# Reading a minibinder's interface with serine/arginine repetitive matrix protein 1

The target is a Streptomyces protein annotated as serine/arginine repetitive matrix protein 1, or possibly one domain of it. The site is a largely nonpolar helix face and a neighbouring loop.

Target sequence: MATTDRFRDAVDNRDLAALEDLFTEDIHLYSPVKFTPFEGKQMVLGLFGVLFRTFEDFRYIGDLSGTAQTSGDGTSAPSTILLFRAKAGGKEIHGIDLLHFDDDGRIKEFTVMVRPQSAVHALGEAVLAGLVSAGLAPAPTGR

Starting 67-residue minibinder: MMSKEEFDRRGKESWKKHFPGKEGSYDAIKNFLLAKFDQATTQEEAEEALEQFDEILKEAAEAGWYQ

Backbone model:
Amino acid sequence: MATTDRFRDAVDNRDLAALEDLFTEDIHLYSPVKFTPFEGKQMVLGLFGVLFRTFEDFRYIGDLSGTAQTSGDGTSAPSTILLFRAKAGGKEIHGIDLLHFDDDGRIKEFTVMVRPQSAVHALGEAVLAGLVSAGLAPAPTGR
Amino acid sequence: MMSKEEFDRRGKESWKKHFPGKEGSYDAIKNFLLAKFDQATTQEEAEEALEQFDEILKEAAEAGWYQ
Repeated sequence: MATTDRFRDAVDNRDLAALEDLFTEDIHLYSPVKFTPFEGKQMVLGLFGVLFRTFEDFRYIGDLSGTAQTSGDGTSAPSTILLFRAKAGGKEIHGIDLLHFDDDGRIKEFTVMVRPQSAVHALGEAVLAGLVSAGLAPAPTGR
Repeated sequence: MMSKEEFDRRGKESWKKHFPGKEGSYDAIKNFLLAKFDQATTQEEAEEALEQFDEILKEAAEAGWYQ
């Protein structure tokens, strides 16, 4: 589980450069706050920067590995689920990060699922606020 | 340069355009937008911050953020 261990270490150290090495250029991140994904390595790294400033008391509490359909086109691929706890916007967050890997072992899809409903709303407000603070638009071409 | 009050008013109107009926939710994020005004030193910088804000809201609305 070299990629998953490296990813967990990068998150623990808030190390964006390490994450950059682990993501594919066309990575898709499926957030619990909107149906369409965030697309592209630079956009997803920016989002991780926001998340590092948003989450309090973030910790991974377990992992599962296997084969699951991708969130985009439903292709069966090697996958890992990382379970986590955190706080954001004054709310307790219980969630999972579902990772899918390409043939080189890099993360090509990152799907986040969160409970309960109030935590999803708090996360959505915090992420939008963080995107506003960072000046980060989903469509950087033409800016 | 526009006043902070005018900047806030324009931010709220941008919010209302993309999220009609969700005006209470603007209060949750407006201080992050207003921080952009505090950093602005020219009218052009303030206008750019409002334009960026509108683009971010447009994408969020199209993605179903408050649906």

All structures and binding effects described here come from computation, and none has been measured. Each binder mutant is made from the best design so far, the incumbent, and compared with it.

## The binder's C-terminal loop and helices 2 and 3

Should Tyr66Met take priority when choosing binders to make?

Prediction: There is no particular reason to favor it, as computed binding is about the same. In the binder's C-terminal loop, Tyr66 only grazes target Glu125 and Leu128. Flexible methionine settles against Glu125, apparently too small a gain to matter. The starting design remains the incumbent.

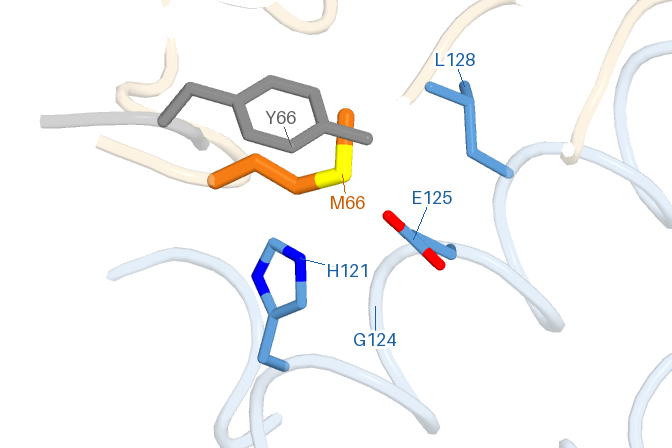
Tyr66Met beside target His121, Gly124, Glu125 and Leu128, with the old side chain gray, the new one orange and the target's residues blue. In every panel, a dashed line is a polar contact in that particular model; the text goes by what most predictions agree on, which may be fewer bonds.

If the binder carries Phe32Ile + Gln52Arg + Ile56Leu + Glu59Ala, does it bind more strongly?

Prediction: No, binding is expected to weaken, and the mutant is dropped. In the incumbent, Phe32 on helix 2 covers target Ala129 and Val132, while Gln52, Ile56 and Glu59 on helix 3 line the target between Leu131 and Pro138. The mutant cannot be placed reliably, so its contacts are unknown and no single mutation takes the blame.

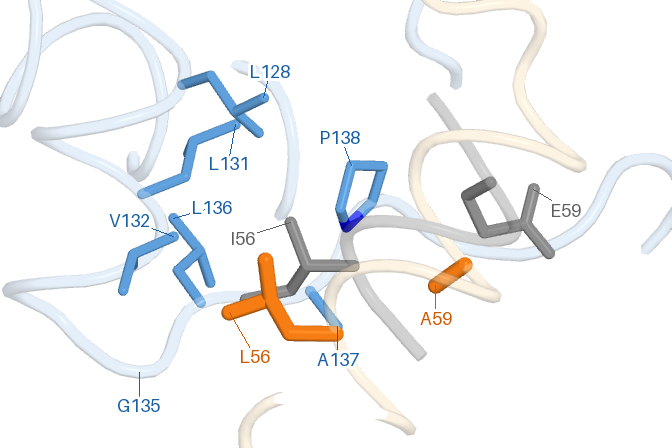
Ile56Leu + Glu59Ala near target Leu131, Val132 and Gly135 through Pro138.

How does Phe32Ile alone alter the interaction?

Prediction: The modelled strength hardly changes. Isoleucine keeps the contacts with target Ala129 and Val132 and adds Ser133, while binder Ile29 and Lys36 also reach Val132. An aromatic ring seems unnecessary here, but the extra contacts bring no clear benefit, and the incumbent stays.

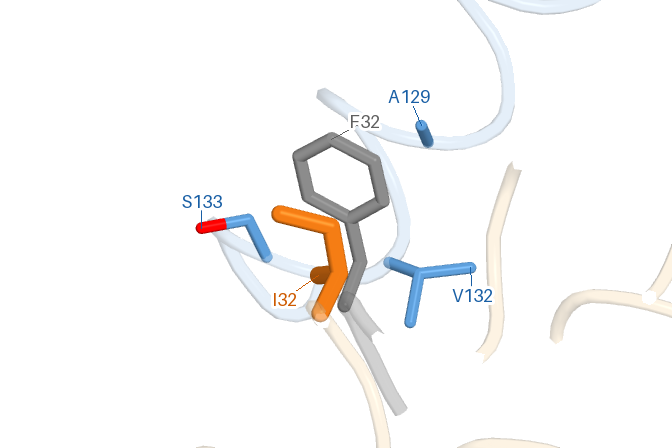
Phe32Ile beside target Ala129, Val132 and Ser133.

Is Tyr66Phe worth prioritizing?

Prediction: Yes, predicted binding rises sharply, and this mutant becomes the incumbent. Where tyrosine made only glancing contact, phenylalanine lies against target His121, Gly124, Glu125 and Leu128. Binder Ser25 also gains a hydrogen bond to target His121 and a contact with Glu125. Burying a hydroxyl without a partner is costly, so removing it plausibly lets the ring settle onto the helix.

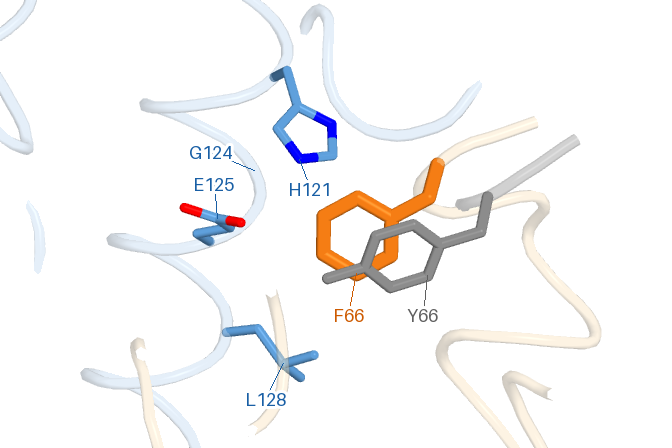
Tyr66Phe beside target His121, Gly124, Glu125 and Leu128.

Would Ile29Val + Phe32Ala + Lys36Tyr + Trp65Phe strengthen binding?

Prediction: Yes, computed binding is stronger, and all four mutations join Phe66 in the incumbent. On helix 2, Val29 reaches target Leu128 as well as Ala129, and Ala32 meets target Val132 and Ser133 in place of Ala129. Tyr36 trades lysine's hydrogen bond to the target Ser133 backbone for packing against Leu136.

In the binder's loop, Phe65 keeps target Val33, Lys34, Val127 and Leu128 but gives up tryptophan's wider reach and its hydrogen bond to the Gly124 backbone. Binder Phe19 gains contact with target Leu128, while Gln52 loses target Gly135. Smaller side chains may let the surfaces fit better, although the credit belongs to the set as a whole.

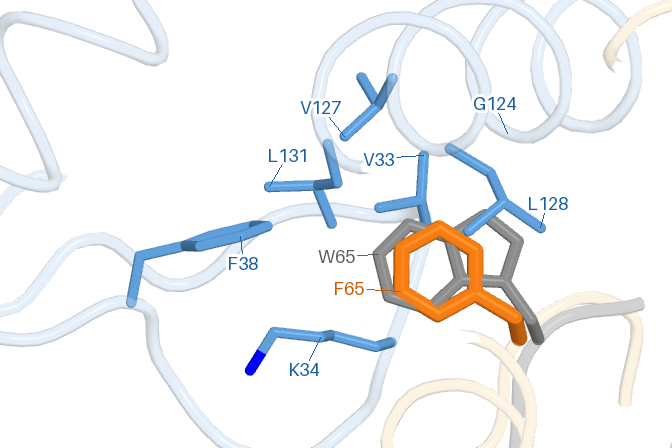
Trp65Phe among target Val33, Lys34, Phe38, Gly124, Val127, Leu128 and Leu131.

What does Phe19Asn + Ala28Leu + Ile56His + Phe65Ile do to the interaction?

Prediction: It greatly diminishes the modelled interaction, and the incumbent stands. Before the change, binder Phe19 touches target Leu128, Ala28 faces target Glu125, Ile56 meets target Val132 and Gly135, and Phe65 bridges the target's loop and helix. No dependable bound structure emerges for the mutant. Making two nonpolar contacts polar, enlarging an alanine and removing the bridging ring could each contribute.

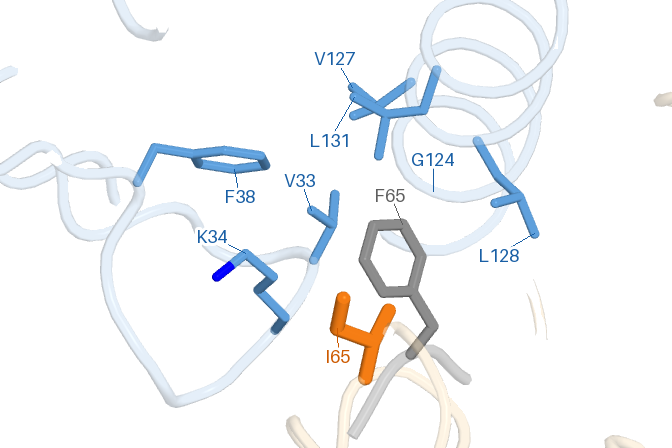
Phe65Ile, laid onto the incumbent's pose, near target Val33, Lys34, Val127 and Leu128.

## Around target Glu125 and Val132

Does Ser25His deserve priority?

Prediction: Not particularly, since expected binding is about level. Ser25, on binder helix 2, hydrogen-bonds to target His121 and Glu125. Histidine keeps the bond to Glu125 and rests against His121, which may offset contacts lost by binder Val29, Ile56 and Phe66. The incumbent keeps serine.

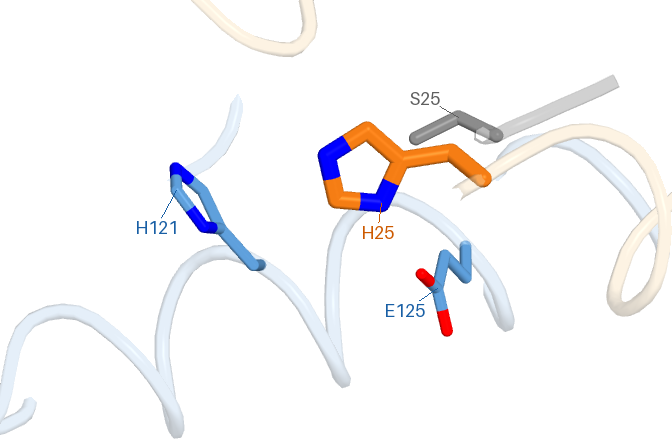
Ser25His beside target His121 and Glu125.

With Phe53Val, does the binder hold the target more tightly?

Prediction: No, predicted binding weakens. Phe53 on helix 3 presses against target Val132, which the shorter valine scarcely reaches. The binder shifts, and its Tyr36 moves from target Leu136 to Val132. The large ring probably fills space that keeps the binder seated, and it is retained.

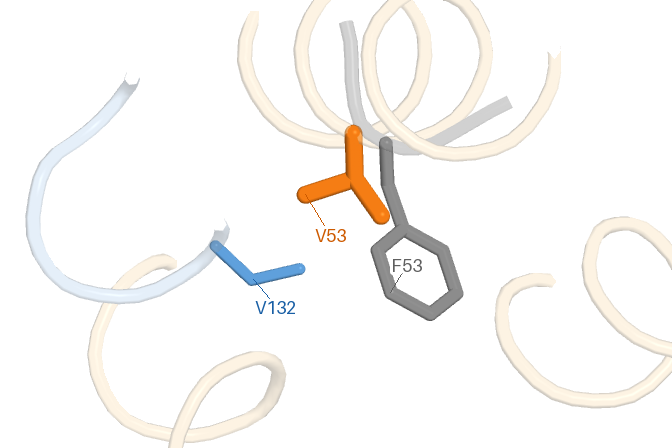
Phe53Val beside target Val132.

How does the interaction respond to Leu33Arg?

Prediction: It is computed to be much weaker, so leucine stays. Binder Leu33 on helix 2 only brushes target Val132 and Leu136, and arginine brushes Val132 alone, which explains little. Elsewhere, binder Tyr36 exchanges its packing on target Leu136 for hydrogen bonds to the target backbone, and binder Leu57 loses target Leu128. A long, charged side chain may disturb the nonpolar packing around it.

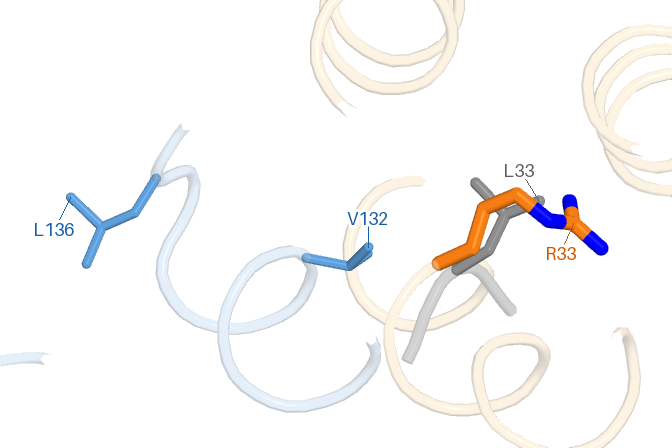
Leu33Arg near target Val132 and Leu136.

Should Leu33Trp + Phe53Val + Ala63Val + Gly64Met move up the queue?

Prediction: No, expected binding falls steeply, and the mutant is set aside. In the incumbent, Leu33 and Phe53 face target Val132, and Gly64 skims target Val33. Binder Ala63 touches target Lys34 and shares a backbone hydrogen bond with target Phe35. The mutant's placement is uncertain. Phe53Val is unfavorable alone, and added bulk at the other positions may compound the loss.

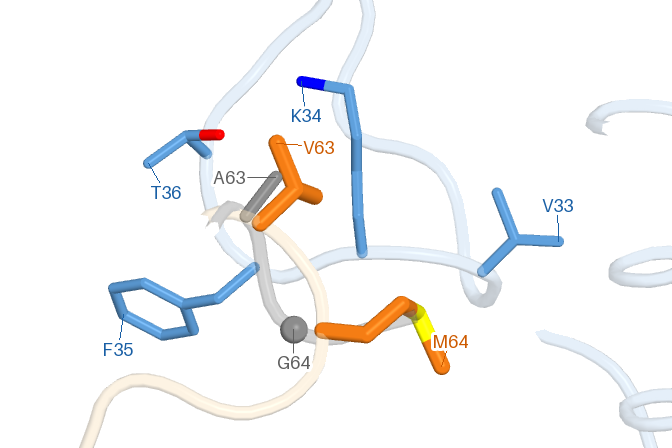
Ala63Val + Gly64Met, laid onto the incumbent's pose, beside target Val33 through Thr36.

## The binder's aromatic residues and position 25

Does binding get stronger with Phe53Tyr + Leu57Ala + Phe65Ile + Phe66Ala?

Prediction: No, it is modelled as far weaker, and the incumbent holds. Binder Leu57, Phe65 and Phe66 all converge on target Leu128, while Phe53 covers target Val132. Shrinking the first three likely strips away much of that nonpolar cover, and tyrosine brings a hydroxyl to the fourth. Without a trustworthy structure for the mutant, this remains an inference.

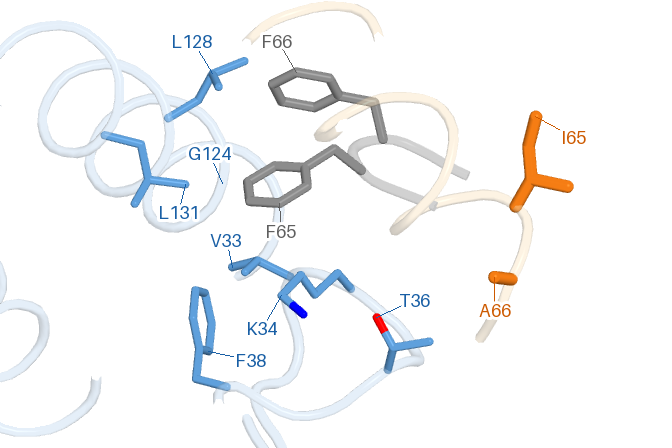
Phe65Ile + Phe66Ala, laid onto the incumbent's pose, near target Val33, Lys34, Gly124 and Leu128.

What effect does Ser25Val have on the interaction?

Prediction: The computed interaction is diminished, and serine stays. Valine still touches target Glu125, but its side chain cannot hydrogen-bond to that residue or to His121. Binder Phe19 and Leu57 also lose target Leu128. Since histidine keeps a bond to Glu125 and is tolerated, hydrogen bonding seems to matter more here than size.

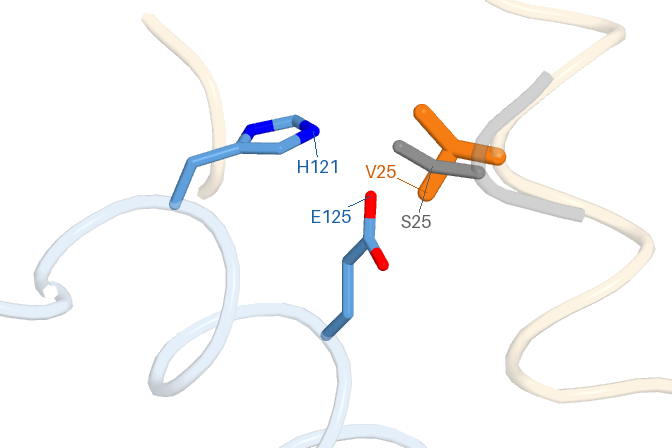
Ser25Val beside target His121 and Glu125.

Is Ser14Leu + Ser25Ala + Gln52Ile + Phe65Tyr one to prioritize?

Prediction: No, predicted binding drops greatly, and none of these is kept. Position 14 on binder helix 1 has no lasting target contact either way, and Ala25 forfeits serine's hydrogen bonds. Ile52 makes firmer contact with target Leu136, while Tyr65 bonds to the target Leu128 backbone and swaps Val127 for Gly124. Binder Phe19 and Leu57 lose target Leu128. The losses apparently outweigh the gains, though each mutation's share is unknown.

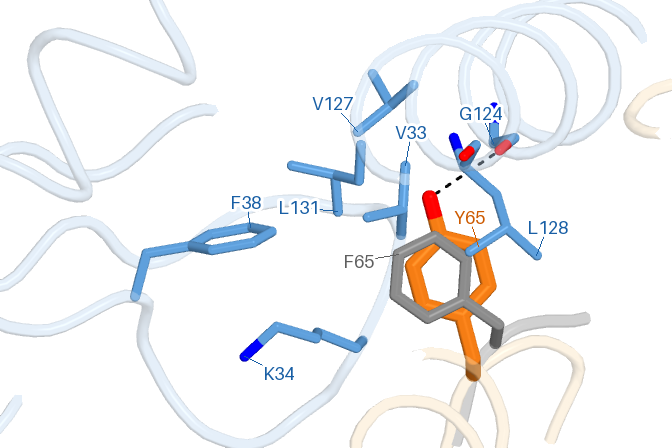
Phe65Tyr near target Val33, Lys34, Gly124, Val127 and Leu128.

If the binder carries Ser25Pro + Gln52Trp + Ala63Val + Phe66Asn, is binding tighter?

Prediction: No, it is expected to be much weaker, leaving the incumbent in place. The mutant has no reliable docked arrangement, so only chemistry offers clues. Proline cannot reproduce serine's bonds to target His121 and Glu125, and asparagine lacks the ring that covers the target helix. Tryptophan adds bulk where Gln52 skims target Leu136, as does valine beside target Lys34.

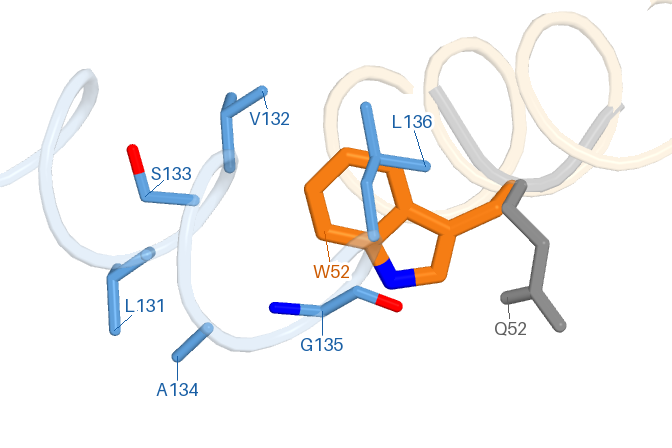
Gln52Trp, laid onto the incumbent's pose, beside target Leu131 through Leu136.

## The face of binder helix 2

How does Ala32Leu + Tyr36Val + Phe53Trp + Ala63His change the interaction?

Prediction: The modelled interaction weakens severely, and the mutant is not kept. The incumbent's Ala32 and Phe53 share target Val132, Tyr36 leans on target Leu136, and Ala63 adjoins target Lys34. Three enlargements may crowd these contacts while valine shortens the reach toward Leu136, but the mutant's position is too uncertain to tell.

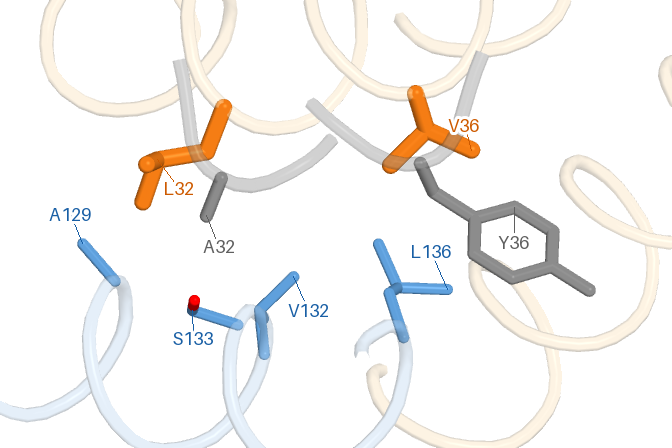
Ala32Leu + Tyr36Val near target Ala129, Val132, Ser133 and Leu136.

Should Val29Asn be high on the list to make?

Prediction: No, computed binding falls a long way, and valine stays. Binder Val29 sits against target Leu128 and Ala129, whereas asparagine keeps only Ala129. Binder Ser25 loses its bond to target His121, Ala32 loses target Val132, and Leu57 loses target Leu128. A polar amide probably suits this nonpolar patch poorly, and a new backbone bond between binder Ala63 and target Thr36 does not compensate.

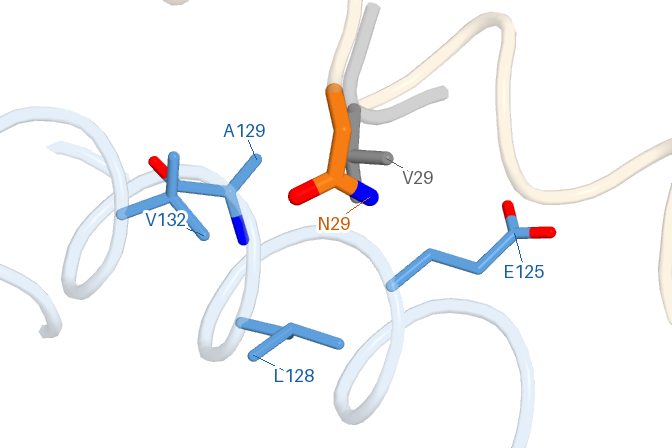
Val29Asn near target Glu125, Leu128, Ala129 and Val132.

## The whole interface

The best design carries Ile29Val + Phe32Ala + Lys36Tyr + Trp65Phe + Tyr66Phe. It is predicted to bind far better than the start, with a confidently modelled interface.

Final sequence: MMSKEEFDRRGKESWKKHFPGKEGSYDAVKNALLAYFDQATTQEEAEEALEQFDEILKEAAEAGFFQ

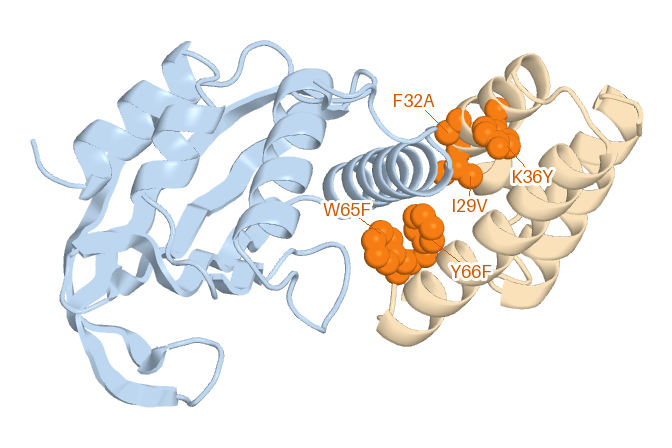
The final complex, with the target pale blue, the binder pale orange and side chains that differ from the start as orange spheres.

The predictions favor nonpolar cover over target Leu128 and Val132. Binder Trp15, Phe19, Val29, Leu57, Phe65 and Phe66 surround the former, and Ala32, Phe53 and Ile56 cover the latter. Single mutations give the clearest preferences: phenylalanine over tyrosine or methionine at binder position 66, a large ring over valine at 53, a nonpolar side chain at 29, and a hydrogen-bonding one at 25, facing target Glu125. Val29, Ala32, Tyr36 and Phe65 improve on their starting residues as a group, with Phe65 and Ala63 engaging the target's loop.

The predictions disfavor arginine at binder position 33, asparagine at 29, and valine at 25 or 53. Less specifically, they disfavor combinations that remove the rings at 65 and 66 or enlarge the alanines at 28, 32 and 63. They also warn against accepting new hydrogen bonds to the target's backbone at the price of packing around its Leu128.